The target is a Thermococcus protein containing an AsnC/Lrp transcription regulator ligand binding domain.

Target sequence: MKAFILLVTKGDNSEIMKSLNSFPCVLEAHRLYGDYDIIVKVKVQDIHELSKLKNKLLNESPALYAEVLIIEEG

Starting antibody Fv, heavy chain (HC) and light chain (LC), each numbered sequentially: VH: EVQLLESGGGLEQPGGSLRLSCVVSGFTIRKYKMNWVRQAPGKGLEWVAIIEKYTDETYHADSVKGRFTISRDDSKNTLFLQMNNLRAEDTAVYYCTTRRWDSDGSAYDFWGQGTLVTVSS VL: DIVMTQSPLSLPVSPGEPASISCRSTQSLLLNDLGDLDWYLQKPGQSPQLLIYLISDRASGVPDRFSGSGSGTYFTLKISRVEAEDFGVYYCVQNGQRSLTFGQGTKLEIK

Computed backbone of the complex, before any changes:
């Protein structure tokens, strides 16, 4: 299944962007202007693995909040 | 060793105020979301408030919104709950708690032993 | 607002028998602010202890007789063979990014 993860971060997010390149499930990652700071496109096996990925990203400083948008037709 | 130690509970009258403290050792509270959770005698667990890591952003349960304020003092590694306009239904044991996620995705919970607040007329 | 409803509220069980506790949410537990589904055990006079997180993952030191499953709005905790140390009150918890929501609790007690 595929999803977008929108992240809100505190301050400099270069460490999170660098960390994202180390995840095999990350298809692409981009910095944003606006209410969200990073968008990540991911491919994972199921919702459980998507939850683990979300929590791992939120454990990274400075990621504070994640919104997950599951891609229909996956 | 991680330890969370609540204090400041006691007996108060309706309309009164109390300030609870949770002194933390073994980790830096600024790095983790911190919660207050309460349990009325013989009843279940009820979430009260959360403070965001690294920021002063806070969220409160509707039952306490406008009366209770969660805060922290990073220099003392201490979490607070300011409780104003107390009601009988606020009678409970109050716990501070947090969850840490390690790098492999495992969760670890930390809970204090709780402090009792009694509100009676 | 999300509500977590447990069933049964009281579960008498003899040691060695299986047990099953259910938890239902009023909204699908998505990966956003509604968060993940956890299970806690609280023994008398103790703070709650984490058993299961992310629906099915066992916390460190939790025996494999405990298993969690479910999706959407319906979740189950199973104990394959109840041991003496398993009696107490079990809570399901919606672990959100900005809040927690507890079920009412299920008292697992000796039949």
């Amino acid at each position: 299944m595929k999803a977008f993860i929108l992240l809100v971060t505190k301050g400099d997010n270069s460490e999170i962007m660098k960390s994202l390149n180390s995840f095999p499930c990350v298809l692409e990652a981009h910095r944003l202007y606006g209410d969200y700071d990073i968008i990540v496109k991911v491919k994972v096996q199921d919702i459980h693995e998507l939850s683990k990925l979300k929590n791992k990203l939120l454990n990274e400083s400075p990621a504070l909040y994640a919104e997950v948008l599951i891609i229909e037709e996956g | 060793e991680v330890q969370l130690l609540e204090s400041g509970g006691g007996l108060e009258q309706p309309g009164g105020s109390l300030r609870l403290s949770c002194v933390v050792s073994g980790f830096t509270i600024r790095k983790y979301k911190m919660n207050w959770v309460r349990q009325a005698p013989g009843k279940g667990l009820e979430w009260v408030a959360i403070i965001e890591k690294y920021t002063d952003e806070t969220y409160h349960a509707d039952s306490v919104k406008g009366r209770f304020t969660i805060s922290r003092d990073d220099s003392k590694n201490t979490l607070f709950l300011q409780m104003n306009n107390l009601r009988a239904e606020d009678t409970a044991v109050y716990y501070c708690t947090t969850r840490r996620w390690d790098s492999d995705g495992s969760a670890y919970d930390f809970w204090g032993q709780g402090t009792l607040v009694t509100v009676s007329s | 607002d999300i509500v977590m409803t447990q069933s049964p509220l009281s579960l008498p069980v003899s040691p060695g028998e299986p047990a099953s506790i259910s938890c239902r949410s009023t909204q699908s537990l998505l990966l956003n602010d509604l968060g993940d589904l956890d299970w806690y055990l609280q023994k008398p006079g103790q703070s709650p202890q984490l058993l299961i997180y992310l629906i099915s993952d066992r916390a460190s030191g939790v025996p494999d007789r405990f298993s969690g499953s479910g999706s959407g709005t319906y979740f189950t905790l199973k104990i394959s063979r109840v041991e003496a140390e398993d009696f107490g009150v079990y809570y399901c918890v919606q672990n959100g990014q900005r809040s927690l929501t507890f079920g009412q609790g299920t008292k697992l007690e000796i039949k």

All structures and binding effects here are model predictions, and experiments might show otherwise.

In the starting template, LC Asp33 has no steady contact, while LC Asp57 hydrogen-bonds to target His48 and salt-bridges target Lys52. What is the predicted binding consequence of LC D33K with D57N? Decline, and a steep one. No reliable pose emerges, perhaps because removing two acids and adding a lysine suits this lysine-rich surface poorly.

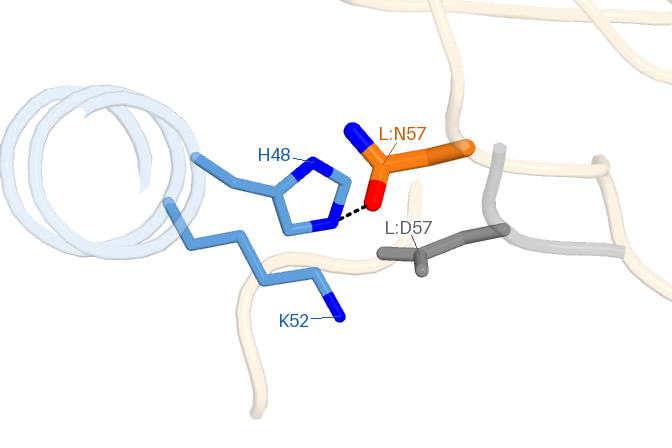
LC D57N near target His48 and Lys52, with the old side chain gray, the new one orange and target residues blue. The close-ups each come from a single predicted structure, whose polar contacts are dashed; a bond that most other predictions lack is treated as absent in the text.

LC Asp36, in CDR-L1, salt-bridges target Lys54 and hydrogen-bonds to Asn55. Does LC D36W, with D33E at the idle position, favour predicted binding or disfavour it? It strongly disfavours it. The model cannot place this mutant confidently; plausibly a bulky, neutral tryptophan cannot replace the aspartate.

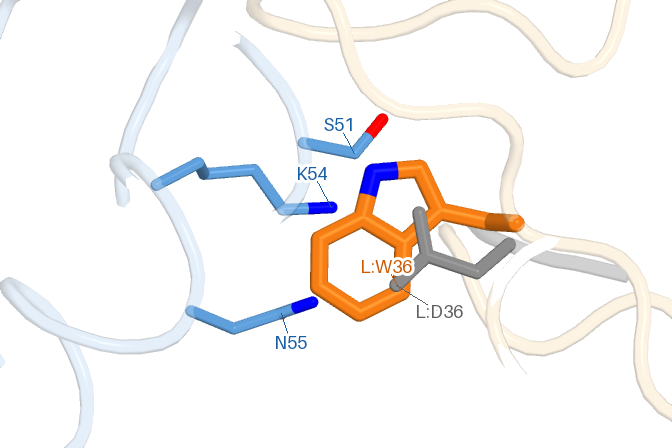
LC D36W laid onto the template's pose, beside target Ser51, Lys54 and Asn55.

The backbone of HC Ser103 hydrogen-bonds to target Lys56, while LC Asn95 and Gly96 have no steady partners. Would HC S103P with LC N95H and G96L hurt binding? Yes, it is predicted to hurt. Proline only grazes Lys56, the other two remain unengaged, and LC Leu54 leaves target Lys52. Proline and leucine may distort their CDR3 loops.

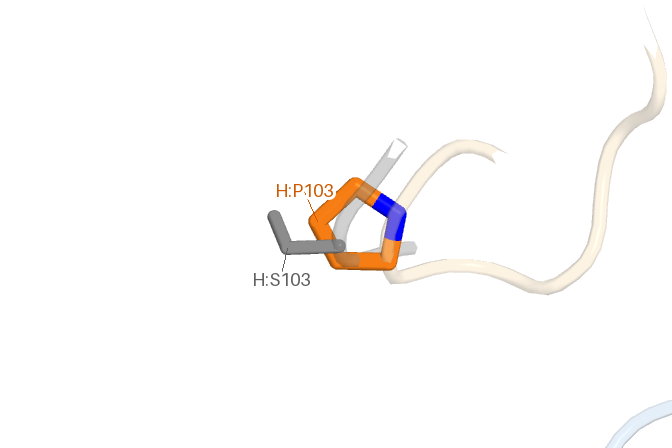
Close-up of HC S103P, with no target residue near enough to draw.

HC Tyr54 rests against target Ser61, and HC Gly105 has no steady contact. What verdict describes the predicted effect of HC Y54D with G105D? Improvement. The Asp54 backbone hydrogen-bonds to target Lys10, and Asp105 salt-bridges target Lys56, which loses its bond to HC Ser103. Added negative charge probably complements these lysines. This mutant becomes the template.

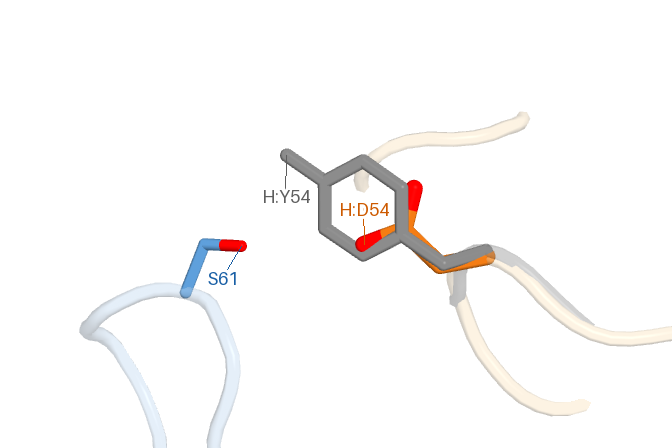
HC Y54D beside target Ser61.

HC Arg30 sits near the like-charged target Lys10, LC Leu30 leans on target Ile47, and LC Gly35 brushes target Ser51. Do HC R30I, LC L30E and LC G35Y favour modelled binding or disfavour it? Neither, it seems, so the template stays. Ile30 removes the like-charge pairing, and Tyr35 covers Ile47 as Glu30 withdraws, so gains and losses may cancel.

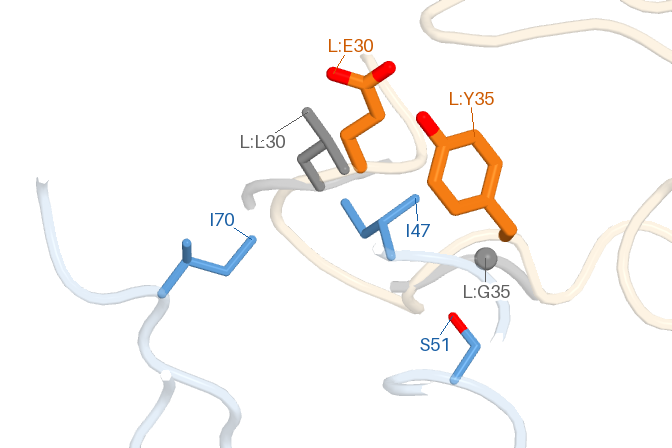
LC G35Y and L30E near target Ile47, Ser51 and Ile70.

HC Glu52 lies against target Leu64, and HC Asp105 pairs with target Lys56. LC Gln97 touches target Leu58 and Tyr65 and hydrogen-bonds to the Ala66 backbone. Would HC E52I, HC D105W and LC Q97F hurt binding? Yes, badly, the model predicts. No dependable pose remains, possibly because none of these hydrophobic replacements can reproduce the polar bonds.

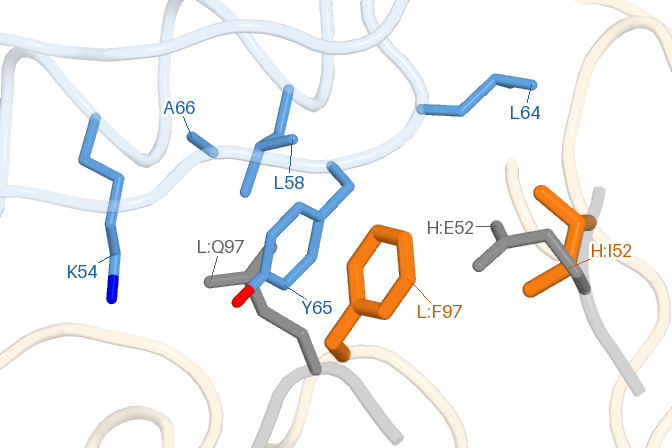
LC Q97F and HC E52I with target Lys54, Leu58, Leu64, Tyr65 and Ala66.

HC Lys33 just reaches target Leu64, while LC Asp36 holds target Lys54 and Asn55. What is expected of binding after HC K33L with LC D36G? Collapse. The pose is again uncertain. Both large and tiny replacements for Asp36 have now fared very poorly, suggesting its carboxylate matters, though neither was tested alone.

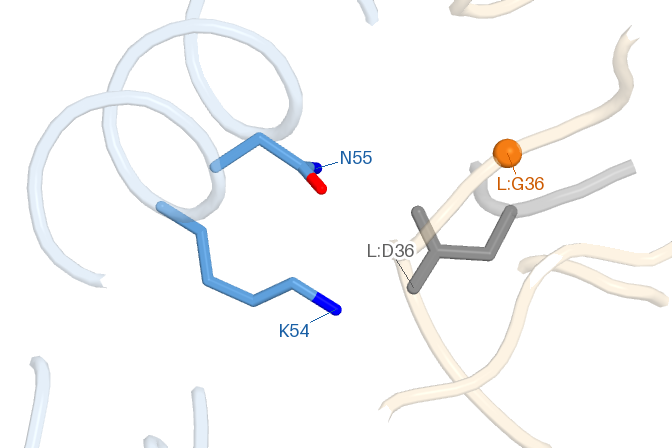
LC D36G beside target Lys54 and Asn55.

HC Lys33 and Glu52 touch target Leu64, the lysine only lightly, and LC Asp33 skims target Lys54. Do HC K33R, HC E52Q and LC D33N favour predicted binding or disfavour it? They favour it. Arg33 and Gln52 both hydrogen-bond to the Leu64 backbone. Asn33 bonds to target Tyr65 and the backbones of Ala66 and Val68, and lies against Glu67. This strand's exposed backbone seems to welcome hydrogen-bond donors. All three mutations join the template.

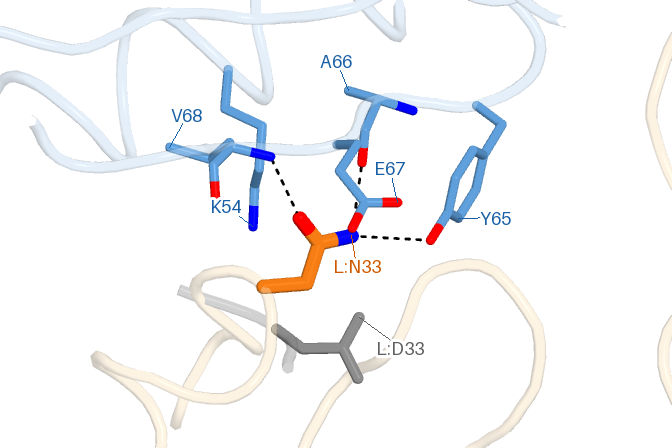
LC D33N with target Lys54 and Tyr65 through Val68.

HC Trp101 covers target Asn55 and Asn59, hydrogen-bonding to the latter. LC Leu54 rests on target Lys52, and LC Asp57 binds His48 and Lys52. Would HC W101Y with LC L54G and D57P hurt binding? Yes, a decline is predicted. Tyr101 keeps only the Asn59 packing, Gly54 scarcely reaches the target, and Pro57 disengages. CDR-L2's loosened hold on the helix is a likely cause.

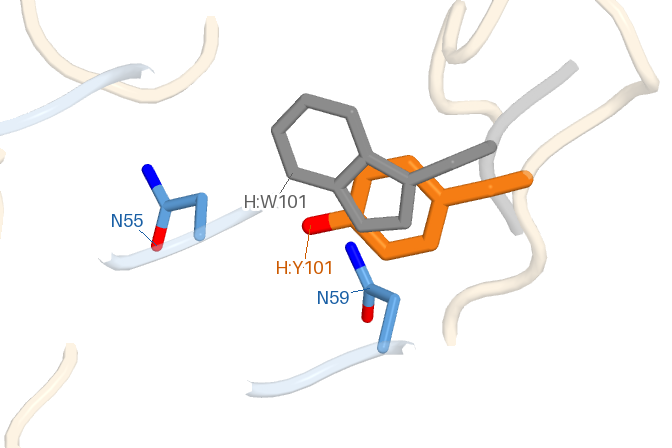
HC W101Y beside target Asn55 and Asn59.

LC Leu54 and Asp57 still meet target Lys52, and LC Gln97 still bonds to the target's Ala66 backbone. What verdict fits the computed binding effect of LC L54N, D57Q and Q97F? Decline, a severe one. No trustworthy pose is found. Giving up leucine packing, a salt bridge and a hydrogen bond together may be too much.

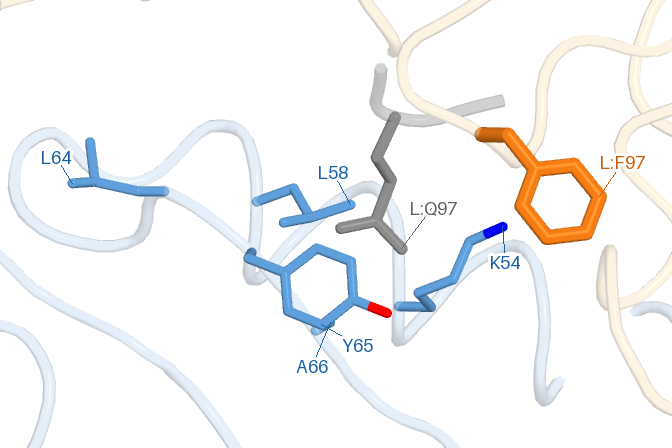
LC Q97F laid onto the template's pose, near target Lys54, Leu58 and Leu64 through Ala66.

HC Trp101 spans target Asn55 and Asn59, while HC Asp102 and LC Asn95 have no steady contacts. Do HC W101Y, HC D102H and LC N95H favour predicted binding or disfavour it? They favour it, and enter the template. Tyr101 packs against Asn59 and neither histidine engages, so the mutated residues' contacts do not explain the gain. Elsewhere, HC Gln52 and Glu57 gain hydrogen bonds to target Tyr65, while LC Asn33 loses that partner and LC Asp57 loses its salt bridge. The interface may have resettled.

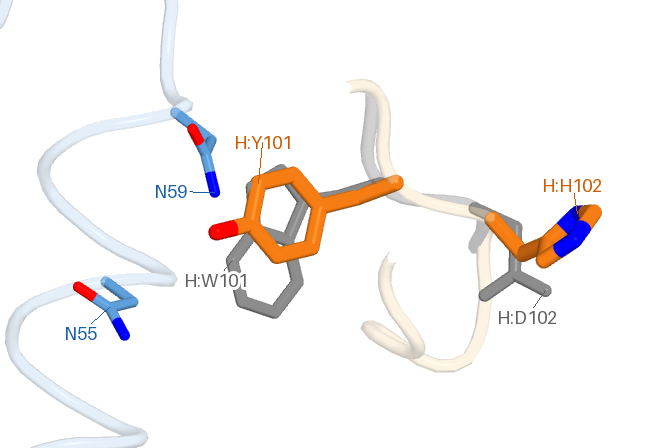
HC W101Y and D102H near target Asn55 and Asn59.

HC Tyr101 sits on target Asn59, LC Leu30 touches target Ile47, and LC Asp57 bonds to target His48. Would HC Y101S with LC L30Q and D57H hurt binding? Yes, a large loss is expected. Ser101 and His57 keep their partners, but Gln30 leaves Ile47, the pose shifts, and the HC Asp105 salt bridge breaks. The ring and the leucine may have helped seat the antibody.

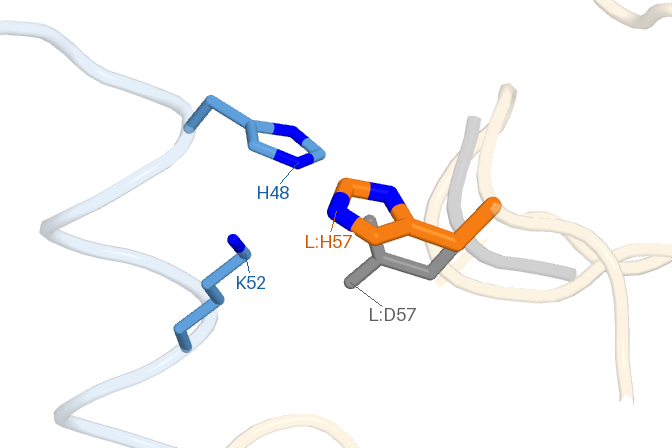
LC D57H beside target His48 and Lys52.

LC Asn33 hydrogen-bonds to target Glu67 and the Val68 backbone, and LC Gln97 to the Ala66 backbone. What does the model foresee for binding with LC N33V and Q97I? Decline, a sharp one. Val33 disengages, and Ile97 keeps the packing on target Leu58 and Tyr65 but loses the hydrogen bond. Packing apparently cannot replace amides along this strand.

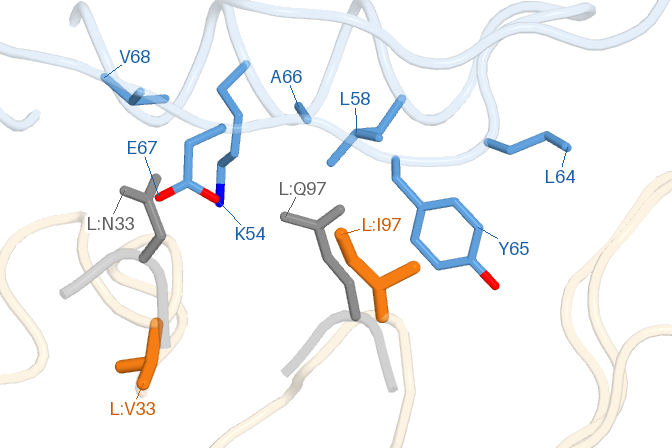
LC Q97I and N33V with target Lys54, Leu58 and Leu64 through Val68.

HC Thr55 nestles against target Lys10 and Leu64, HC Tyr101 touches target Asn59, and LC Asp57 bonds to target His48. Do HC T55S, HC Y101F and LC D57G favour modelled binding or disfavour it? They heavily disfavour it. Phe101 reaches both Asn55 and Asn59, but Ser55 and Gly57 lose contact, and HC Asp105 releases target Lys56. The two shortened side chains are plausible culprits.

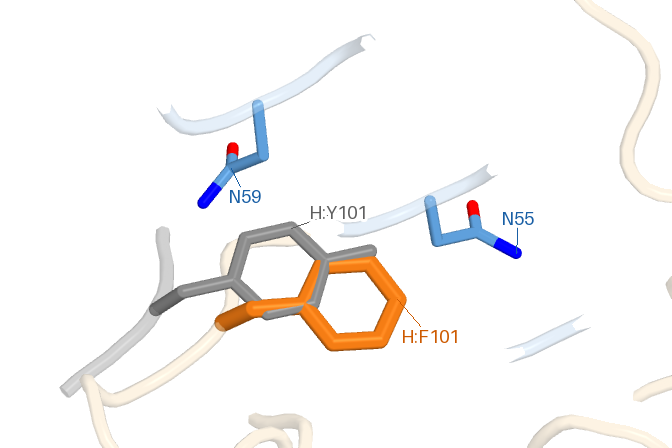
HC Y101F beside target Asn55 and Asn59.

HC Tyr101 packs against target Asn59, and LC Asn33 bonds to target Glu67 and Val68. Would HC Y101H with LC N33R hurt binding? Yes, it is predicted to weaken. His101 adds a hydrogen bond to Asn59 and Arg33 salt-bridges Glu67, but the Val68 backbone bond goes, as does that from LC Ser56 to target His48. A compact amide may fit the strand better than a long cation.

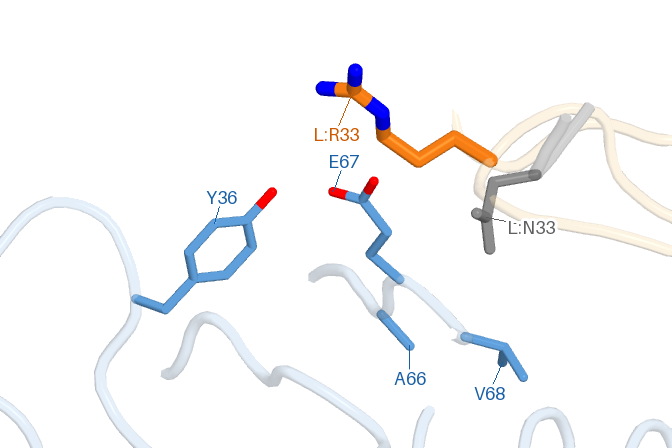
LC N33R with target Tyr36, Ala66, Glu67 and Val68.

The best design, predicted to bind far better than the start, carries HC K33R, E52Q, Y54D, W101Y, D102H and G105D with LC D33N and N95H: VH: EVQLLESGGGLEQPGGSLRLSCVVSGFTIRKYRMNWVRQAPGKGLEWVAIIQKDTDETYHADSVKGRFTISRDDSKNTLFLQMNNLRAEDTAVYYCTTRRYHSDDSAYDFWGQGTLVTVSS VL: DIVMTQSPLSLPVSPGEPASISCRSTQSLLLNNLGDLDWYLQKPGQSPQLLIYLISDRASGVPDRFSGSGSGTYFTLKISRVEAEDFGVYYCVQHGQRSLTFGQGTKLEIK

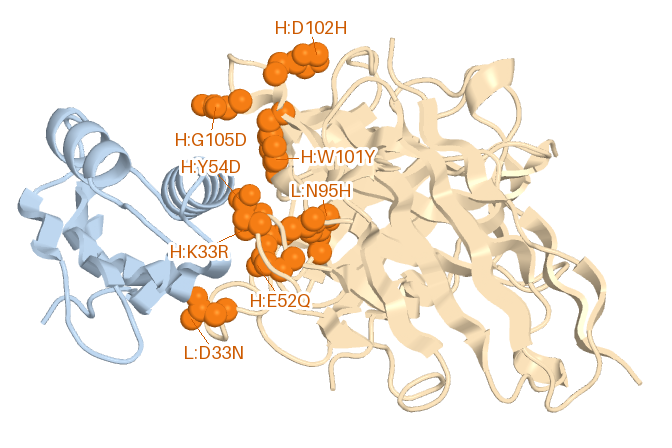
The final complex, with the target pale blue, the binder pale orange and the changed side chains as orange spheres.

So what does this target want? Since mutations always came in groups, each position's role is an inference. Along the target's Leu64 to Val68 strand, the predictions favour hydrogen-bond donors: arginine at HC 33, glutamine at HC 52 and LC 97, and asparagine at LC 33. HC Lys53 bonds to the backbone of the preceding loop, and HC Glu57 to Tyr65.

On the target's helix, they favour aspartates at LC 36 for Lys54 and Asn55, HC 105 for Lys56, and LC 57 for His48. Packing comes from LC Leu30 on target Ile47, LC Leu54 on Lys52, HC Thr55 on Lys10 and Leu64, and tyrosine at HC 101 on Asn59. They disfavour hydrophobic replacements for the strand's polar partners, loss of those aspartates, and trimming the packing residues to glycine or serine.